# An antibody Fv against a Pam3 plug gp18 domain, edit by edit

A glutamate on a loop, just beyond a hydrophobic strand, marked the binding site on the target, a cyanophage baseplate Pam3 plug gp18 domain-containing protein from Paenibacillus. Nearby lay a tail rich in glycine and acidic residues.

Target sequence: MEFIPIEKDSIPYQFDIALGVDIFTLEVNYNERFDFFTLDLMKDEQVLVQGVKLVYGVPVFTGIEDHRFPVPLIVPIDEAGRETAVNWGNFGETVFLAYGEGEGDEDE

Starting antibody Fv: VH: QVQLQESGPGLVKPSQTLSLTCSFSGFSSSKPGYQLGWIRQPSGKGLEWLAYIDSKDETYYNPSLKSRLTISKDTSKNQVSLKITSVTAADTAVYFCARAWFHYAHYWGQGTLVTVSS VL: DIQMTQSTSSLSASVGDRVTITCRASQRVNYQLAWYQQKPGKAVKLLIYYANRLRSGVPSRFSGSGSGTDYTLTISSLQQEDFATYFCQQFFALPVTFGQGTKLEIK

A model of the two together, with the target as the first chain:
């Protein structure tokens, strides 16, 4: 399980990421009026979804049954369990975007 | 392969300190997002979380047992240990070692029974 | 603390039956719910994580659903080896807490 580094001062921006056996493009956006972040998901220059809100502890793309979407979890979470929301003040400080299989990886 | 094996005293007298050790293999105890810890089950009852220790050696305790618990990790020995002070009959249980990812346990040991009795 | 309630302590069913086990949280847990299987004399096994994700190696007859405070584990066609006790667990907040368990007995 790994963490996606977020560069708040560069938002909005895109980056490529390997999720399972596929490479996707994520775009990070921030809504200053209501203080929340969103993700857009793209694969092979095709937009799969836009404006998915980051909600604390909820895996991104929950409830989407579409085989084009990544299988690994992507979830904004605080390992210490003290946060309850994702906002400008805590994202990249205490709340991080974790990703991976979620059932536990064997190290070697 | 991931393995967790508990070791405990079997029998402990009231008011003494209960000490448990879990030997583990097949994973790194320093991997971020993962915790090692202890869960217990009194006879005929449900599961109760006791403590976690994370990759940065930060400790998390069930407040219902408050200051009676101490969890520690020995990375050089691949061990995680739990101490419970001032035990009573209510501490009689099967004690499980577990590896969690963000607090749900994907690997459990087989458990070790500890009986608190005079 | 978040209290987890499994309102049914035991269920009797026959091989081939569809079985549903329910779990209610005292507050919203945002899909941060796991289901475990415990058999006498055996280590606890994780079945479902994040409410509806099936752990690798768990038979496809197991499924999880729910949202907010109400979650279910379903076994679509009960097999003899599914005779066990099933626990839910929230991991939204520390202390993590478990339901009391539902013992599944074969008629």
């Amino acid at each position: 399980m790994e963490f996606i580094p977020i560069e708040k001062d560069s938002i909005p921006y895109q980056f490529d990421i390997a999720l399972g056996v596929d490479i996707f493009t994520l775009e990070v956006n921030y809504n200053e009026r209501f203080d929340f972040f969103t993700l857009d998901l793209m694969k092979d220059e095709q937009v799969l979804v836009q404006g998915v809100k980051l909600v604390y502890g909820v895996p991104v793309f929950t409830g989407i049954e579409d085989h084009r979407f990544p299988v690994p979890l992507i979830v904004p979470i605080d390992e210490a369990g003290r946060e309850t929301a994702v906002n400008w003040g805590n994202f990249g400080e205490t709340v991080f975007l974790a990703y991976g299989e979620g059932e536990g990886d064997e190290d070697e | 392969q991931v393995q967790l094996q508990e070791s405990g005293p079997g029998l402990v007298k009231p008011s003494q300190t209960l000490s448990l050790t879990c030997s583990f293999s097949g994973f790194s105890s320093s991997k971020p997002g993962y915790q090692l810890g202890w869960i217990r089950q009194p006879s005929g009852k449900g599961l109760e979380w006791l403590a976690y220790i994370d990759s940065k050696d930060e400790t998390y305790y069930n407040p219902s047992l408050k200051s009676r618990l101490t969890i520690s990790k020995d990375t050089s020995k691949n061990q995680v240990s739990l101490k419970i002070t001032s035990v009573t009959a209510a501490d009689t249980a099967v004690y499980f070692c577990a590896r969690a990812w963000f607090h749900y346990a994907h690997y459990w040991g087989q458990g070790t029974l500890v009986t608190v009795s005079s | 603390d978040i209290q987890m309630t499994q309102s049914t302590s035991s269920l009797s069913a026959s091989v081939g039956d569809r079985v549903t086990i329910t779990c209610r949280a005292s507050q919203r847990v945002n899909y941060q719910l796991a289901w475990y299987q415990q058999k006498p004399g055996k280590a606890v096994k994780l079945l479902i994580y994040y409410a509806n994700r099936l752990r690798s190696g768990v038979p496809s007859r197991f499924s999880g659903s729910g949202s907010g405070t109400d979650y279910t584990l379903t076994i679509s066609s009960l097999q003899q080896e599914d005779f066990a006790t099933y626990f839910c667990q929230q991991f939204f907040a520390l202390p993590v807490t478990f339901g009391q368990g539902t013992k599944l007995e074969i008629k």

All structures and binding effects described here came from computation rather than measurement. Residues are numbered sequentially along each chain, not by an antibody scheme.

## Trial 1: heavy-chain Q35H + light-chain Y50L

In the starting design, heavy-chain Gln35 hydrogen-bonded to target Glu79, and light-chain Tyr50 lay against target Pro59, Leu73 and Val75. In a word, the prediction for replacing both was worse. No reliable pose emerged, so neither edit could be blamed alone, and the start remained the current lead.

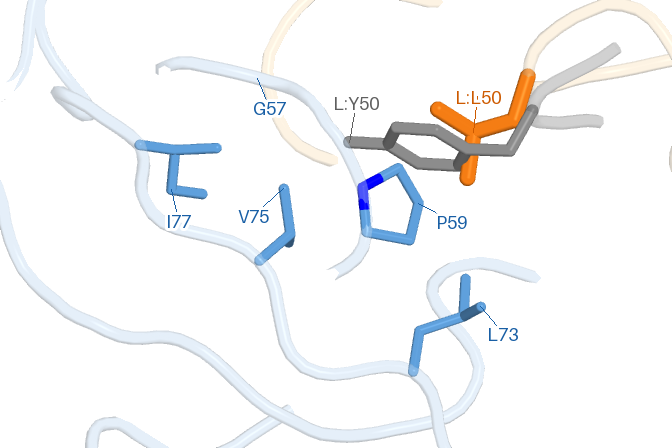
Light-chain Y50L beside target Pro59, Leu73 and Val75, with the old side chain gray, the new one orange and target residues blue. Here and below, any dashes link polar atoms that lie close in one sampled model; only those that persist from model to model count as bonds in the text.

## Trial 2: heavy-chain F27N + light-chain Y50W

Heavy-chain Phe27 only grazed target Asp107, while light-chain Tyr50 covered the hydrophobic patch around target Leu73. With these edits included, the binder was expected to underperform the current lead. Its placement was uncertain. Tryptophan may have crowded the patch, or Phe27 may have supported its own loop.

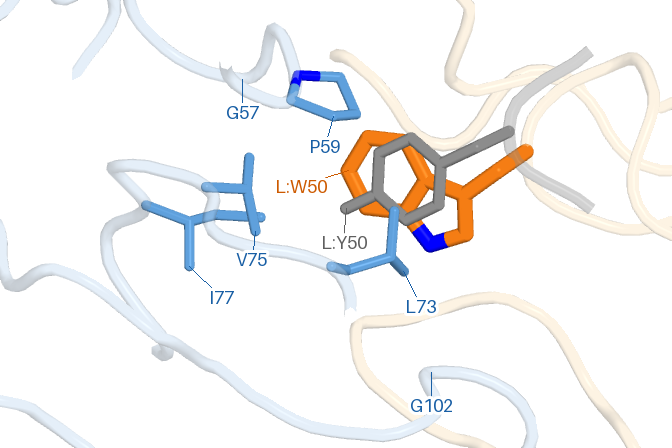
Light-chain Y50W near target Pro59, Leu73 and Val75.

## Trial 3: heavy-chain H106G

Heavy-chain His106, in CDR-H3, rested on target Glu103 and Gly104 and hydrogen-bonded to the Glu103 backbone. The computed verdict on H106G was neutral, and it was set aside. Glycine hardly reached the target, but heavy-chain Arg99 gained a salt bridge to target Glu103, perhaps offsetting lost contacts.

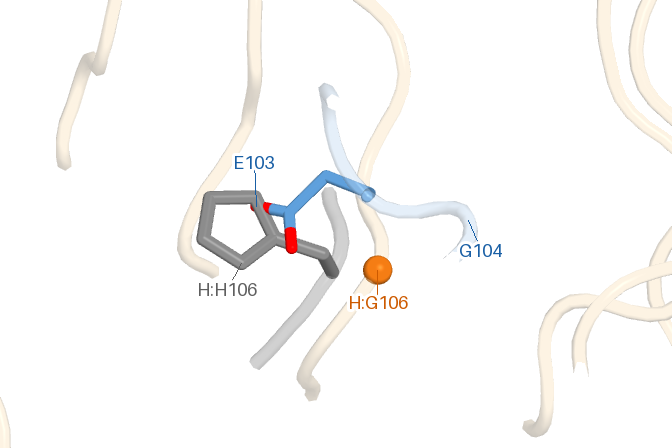
Heavy-chain H106G beside target Glu103 and Gly104.

## Trial 4: heavy-chain Y107N

Heavy-chain Tyr107, at the end of CDR-H3, merely brushed target Glu106. The prediction for Y107N came down to one word: worse. No dependable pose was found, and so slight an original contact did not explain the loss.

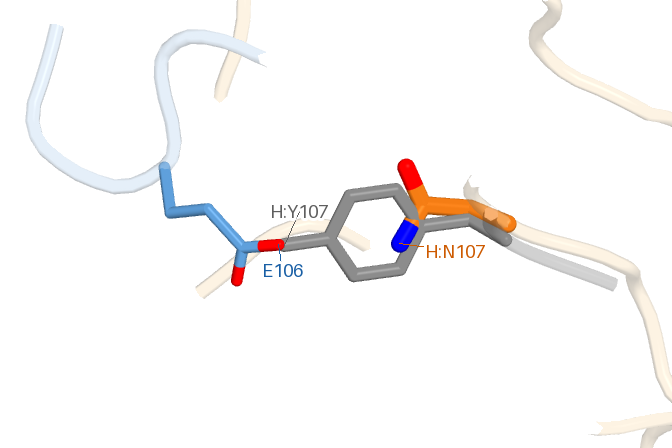
Heavy-chain Y107N beside target Glu106.

## Trial 5: heavy-chain Y60F + Y104L

Heavy-chain Tyr60 leaned on target Ala80, while heavy-chain Tyr104 touched target Gly102 and hydrogen-bonded to its backbone. Carrying both edits, the binder was predicted to trail the current lead. Both hydroxyls and an aromatic ring were gone, but without a trustworthy pose the cause stayed open.

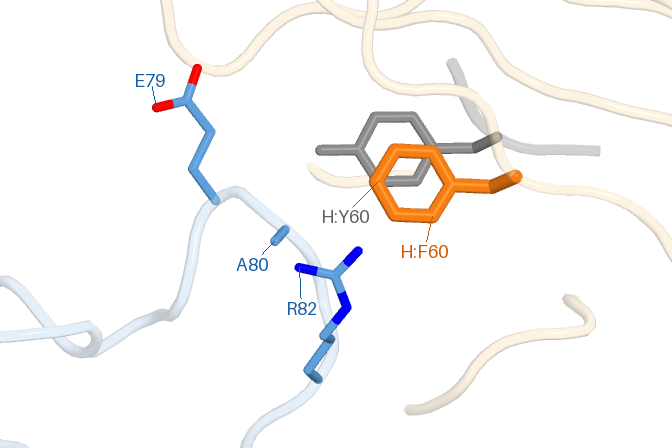
Heavy-chain Y60F near target Glu79, Ala80 and Arg82.

## Trial 6: heavy-chain Q35H + light-chain Y50W

These edits again replaced heavy-chain Gln35, the partner of target Glu79, and light-chain Tyr50, over target Leu73. The modelled verdict was unfavorable, with no settled pose. Every variant lacking Tyr50 had lost ground, suggesting that tyrosine suited the patch, although it was never changed alone.

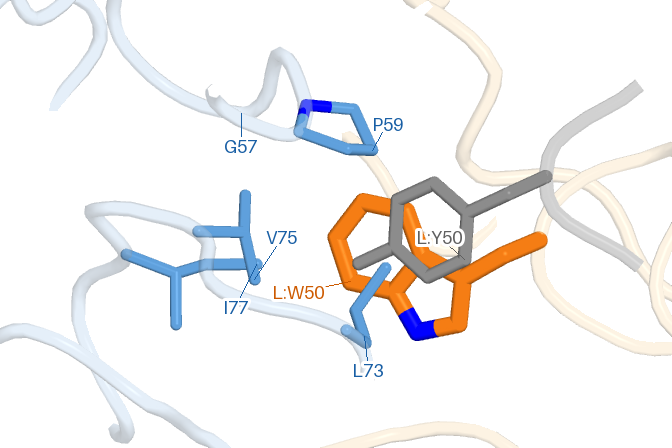
Light-chain Y50W among target Pro59, Leu73, Val75 and Ile77.

## Trial 7: heavy-chain Y34N + F102I

Heavy-chain Tyr34 touched target Met1 and Gly104 and hydrogen-bonded to the Asp105 backbone. Heavy-chain Phe102 sat against target Phe3, Ile77, Glu79 and Ala98. In a word, the prediction was better, and this variant became the current lead.

Ile102 kept those partners except Ala98, which heavy-chain Trp101 picked up. Asn34 only skimmed target Glu79, and heavy-chain Gln35 lost its bond to that residue. A smaller hydrophobic side chain may have let CDR-H3 settle more comfortably, but the edits were not separated.

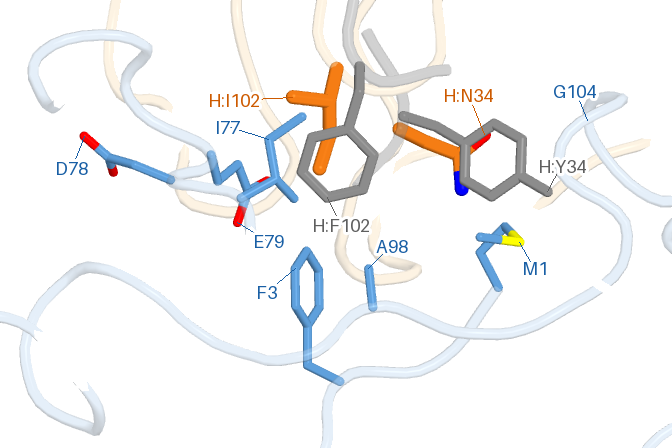
Heavy-chain Y34N + F102I near target Met1, Phe3, Ile77 and Glu79.

## Trial 8: heavy-chain R99L + Y104F

Heavy-chain Arg99 formed a salt bridge with target Asp107, and heavy-chain Tyr104 hydrogen-bonded to the backbone of target Gly102. With both replaced, the binder was expected to track the current lead closely, so the edits were dropped. Neither new residue held a steady contact. Heavy-chain Lys31 gained a salt bridge to target Glu2, which may have compensated.

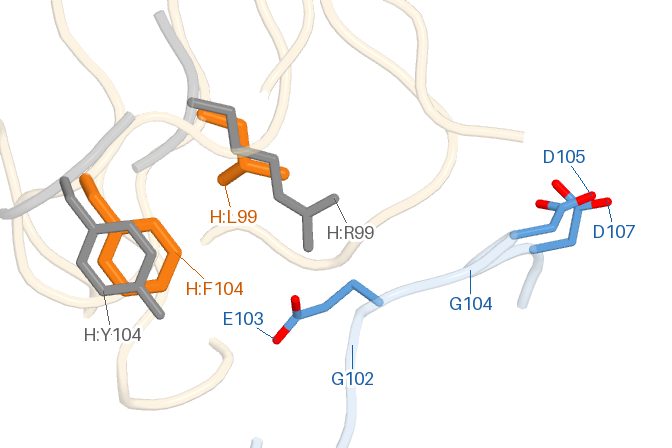
Heavy-chain R99L + Y104F near target Gly102, Glu103 and Asp107.

## Trial 9: heavy-chain D54K + I102K

Heavy-chain Asp54 sat near the like charge of target Glu79, while heavy-chain Ile102 touched target Phe3, Ile77 and Glu79. The computed verdict on the lysines was strongly unfavorable, and no reliable pose remained. Positive charge can suit an acidic target, but burying it among hydrophobic residues may have cost more than any attraction repaid.

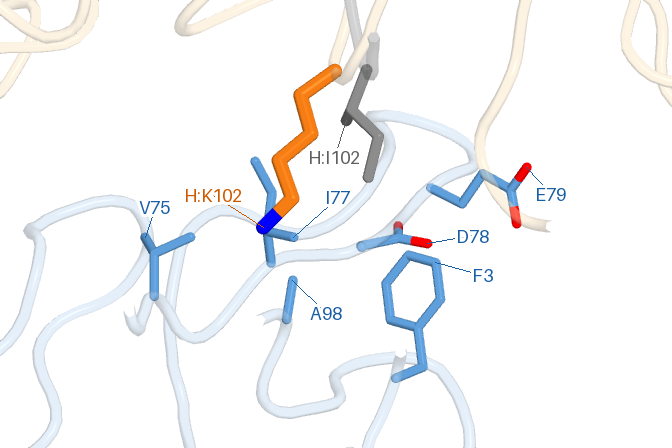
Heavy-chain I102K, laid onto the earlier design's pose, near target Phe3, Ile77 and Glu79.

## Trial 10: heavy-chain P32R

Heavy-chain Pro32, in CDR-H1, rested on target Phe3. The one-word prediction for P32R was better, and it joined the current lead.

Arg32 kept that contact, reached target Phe96 and formed a salt bridge with target Glu79. Arginine probably suited this boundary because its long hydrocarbon stem can lie along aromatic rings while its charged tip meets a carboxylate. As the only edit, it earned the credit.

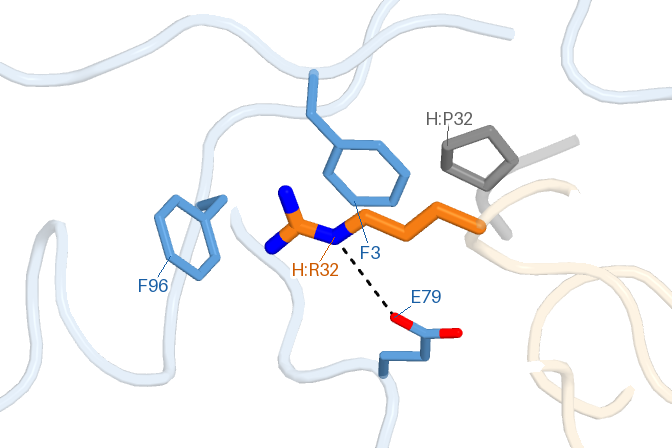
Heavy-chain P32R beside target Phe3, Glu79 and Phe96.

## Trial 11: heavy-chain R32W + I102K

Heavy-chain Arg32 and Ile102 both engaged target Phe3 and Glu79. With these replacements, the binder was predicted to fall far below the current lead. No pose was dependable. Tryptophan could not preserve the salt bridge, and lysine at heavy-chain position 102 had now featured in two large losses, though never alone.

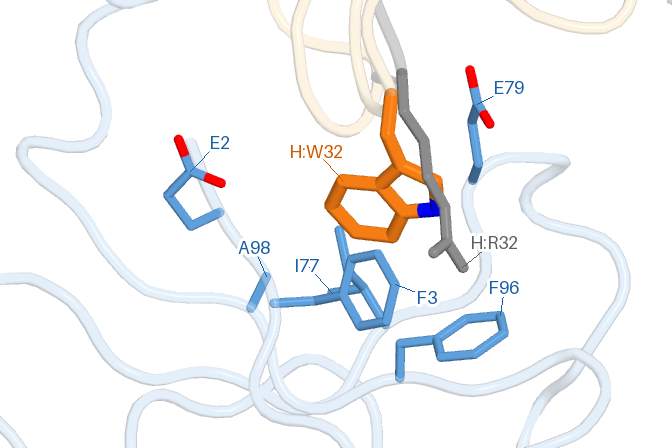
Heavy-chain R32W near target Phe3, Glu79 and Phe96.

## Trial 12: light-chain Y31R + Y49E

Light-chain Tyr31 covered target Val58 and Thr62. Light-chain Tyr49, a framework residue, lay along target Glu101 to Glu103, hydrogen-bonding to the Glu101 backbone. The modelled verdict was unfavorable. Arg31 barely reached target Val58, and Glu49 only grazed target Leu73. Lost ring packing and added negative charge near the acidic tail were both plausible causes.

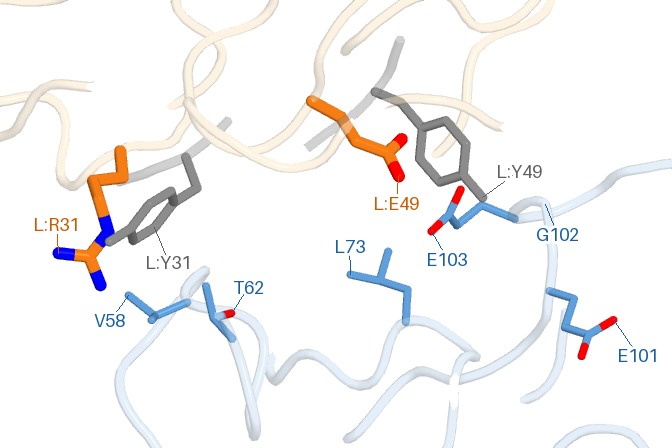
Light-chain Y31R + Y49E near target Val58, Thr62, Leu73 and Glu101.

## Trial 13: heavy-chain H106G

Heavy-chain His106 now touched target Glu103 and Gly104 and hydrogen-bonded to both backbones. With glycine there, the binder was expected to stay level with the current lead, which was retained. The bonds vanished while heavy-chain Tyr104 gained contact with target Glu103, suggesting again that the tail could trade partners.

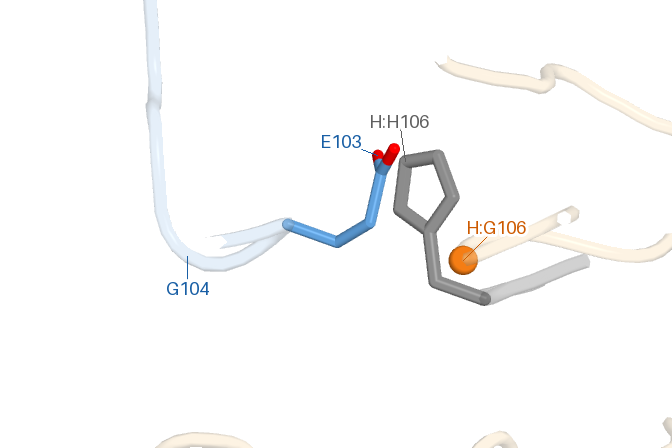
Heavy-chain H106G next to target Glu103 and Gly104.

## Trial 14: light-chain Q32L + A93V

Light-chain Gln32, in CDR-L1, touched only target Gly57, and light-chain Ala93, in CDR-L3, had no steady partner. The computed verdict was strongly favorable, and both edits entered the current lead.

Leu32 spanned target Tyr56, Gly57 and Ile77, while Val93 brushed target Gly81, Glu83 and Thr84. New backbone-to-backbone hydrogen bonds joined light-chain Tyr31 to target Gly57 and light-chain Leu94 to target Gly81. The added hydrophobic bulk may have seated both loops well enough for these main-chain groups to pair.

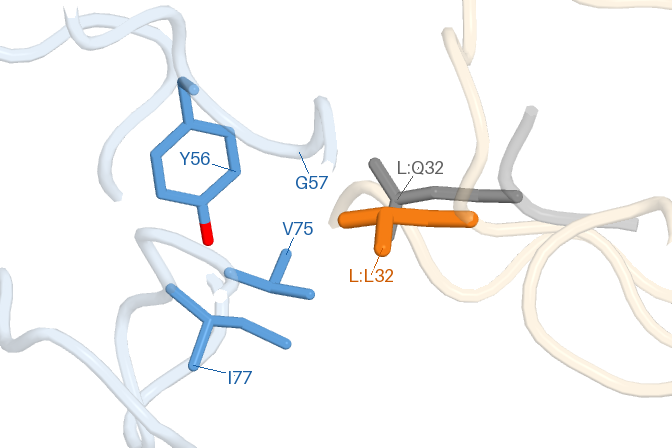
Light-chain Q32L among target Tyr56, Gly57, Val75 and Ile77.

## Trial 15: heavy-chain N34Y + W101D

Heavy-chain Asn34 had no lasting contact, and heavy-chain Trp101 leaned on target Met1. Summed up in a word, the prediction was neutral, and the current lead stood. Tyr34 hydrogen-bonded to target Glu106, while Asp101 found no steady partner. Either the tryptophan contributed little or the two changes cancelled.

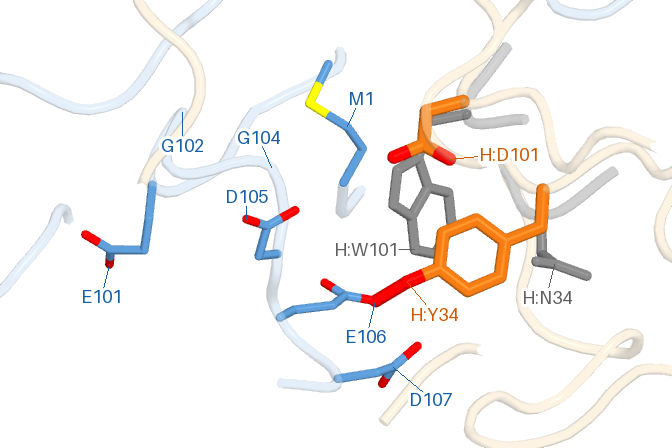
Heavy-chain N34Y + W101D near target Met1, Gly102 and Glu106.

## Trial 16: light-chain L32Q + R53M

Light-chain Leu32 contacted target Tyr56, Gly57 and Ile77. Light-chain Arg53 touched target Leu73 and hydrogen-bonded to the Val71 backbone. With this pair included, the binder was predicted to underperform the current lead by a wide margin.

Gln32 retained only target Gly57, and Met53 only target Leu73. Both backbone bonds from trial 14 disappeared although light-chain Val93 remained. That pointed toward Leu32 as their support, but losing Arg53 could also have mattered.

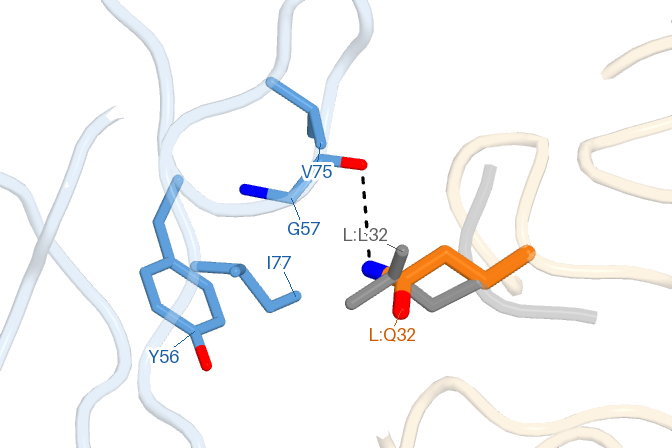
Light-chain L32Q beside target Tyr56, Gly57 and Ile77.

## Trial 17: heavy-chain W101E + light-chain V93P

Heavy-chain Trp101 touched target Met1, and light-chain Val93 skimmed target Gly81, Glu83 and Thr84. The modelled verdict was strongly unfavorable.

The new glutamate hydrogen-bonded to the backbones of target Met1 and Glu103, and the proline met target Thr84. However, light-chain Tyr31 lost its backbone bond to target Gly57. Proline's rigidity may have disturbed the light-chain loops, or the glutamate may have shifted CDR-H3. New local contacts did not guarantee a better interface.

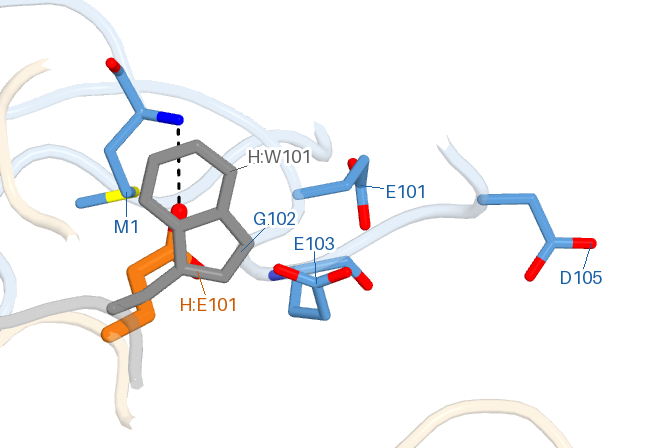
Heavy-chain W101E near target Met1, Gly102 and Glu103.

## Trial 18: heavy-chain W101D + I102L + H106G

Heavy-chain Trp101 rested on target Met1, and heavy-chain Ile102 on target Met1, Phe3, Ile77 and Glu79. Heavy-chain His106 hydrogen-bonded to target Asp105. In a word, the prediction was better, and all three edits were kept.

Leu102 preserved isoleucine's partners, and Asp101 hydrogen-bonded to the backbone of target Met1. Target Glu103 gained a salt bridge from heavy-chain Arg99 and a backbone hydrogen bond from heavy-chain Tyr104. Removing two bulky rings may have let the tail settle against CDR-H3. H106G alone and W101D in a pair had been neutral earlier, so the gain could have come from leucine or from the combination.

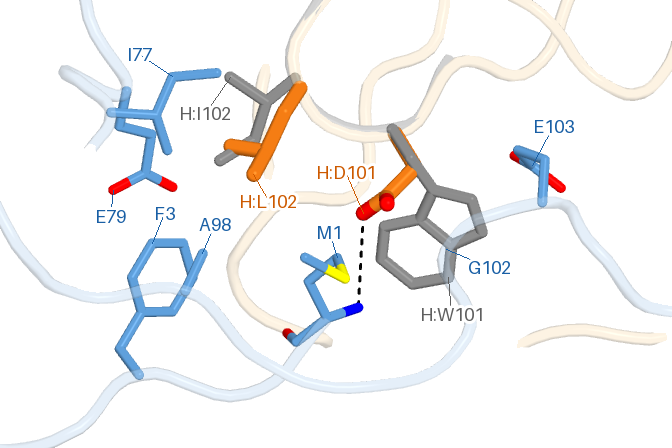
Heavy-chain W101D + I102L near target Met1, Phe3, Ile77 and Glu103.

## The final design

The trial 18 variant ranked highest, with a confidently modelled interface and predicted binding far better than the start's. It carried heavy-chain P32R + Y34N + W101D + F102L + H106G and light-chain Q32L + A93V.

Final sequence: VH: QVQLQESGPGLVKPSQTLSLTCSFSGFSSSKRGNQLGWIRQPSGKGLEWLAYIDSKDETYYNPSLKSRLTISKDTSKNQVSLKITSVTAADTAVYFCARADLHYAGYWGQGTLVTVSS VL: DIQMTQSTSSLSASVGDRVTITCRASQRVNYLLAWYQQKPGKAVKLLIYYANRLRSGVPSRFSGSGSGTDYTLTISSLQQEDFATYFCQQFFVLPVTFGQGTKLEIK

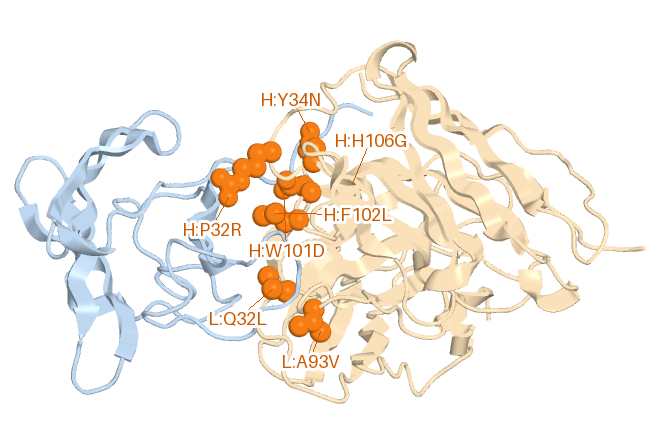
The final complex, with the target pale blue, the binder pale orange and side chains that differ from the start as orange spheres.

## What this target wants from a binder

The predictions favored medium-sized aliphatic side chains around target Ile77: leucine or isoleucine at heavy-chain position 102, and leucine at light-chain position 32, together with light-chain Val93. The best designs also paired their backbones with target Gly57 and Gly81. The clearest single preference was arginine at heavy-chain position 32, serving both target Phe3 and Glu79. Light-chain Tyr31, Tyr49, Tyr50 and Arg53 appeared worth keeping over the surface around target Val58 and Leu73, as did heavy-chain Tyr107 near the tail.

The acidic tail tolerated several exchanges of partners, including small residues at heavy-chain positions 101 and 106. The predictions disfavored variants with lysine at heavy-chain position 102, or with glutamine at 32, glutamate at 49 or proline at 93 in the light chain, though each of these warnings came from paired edits.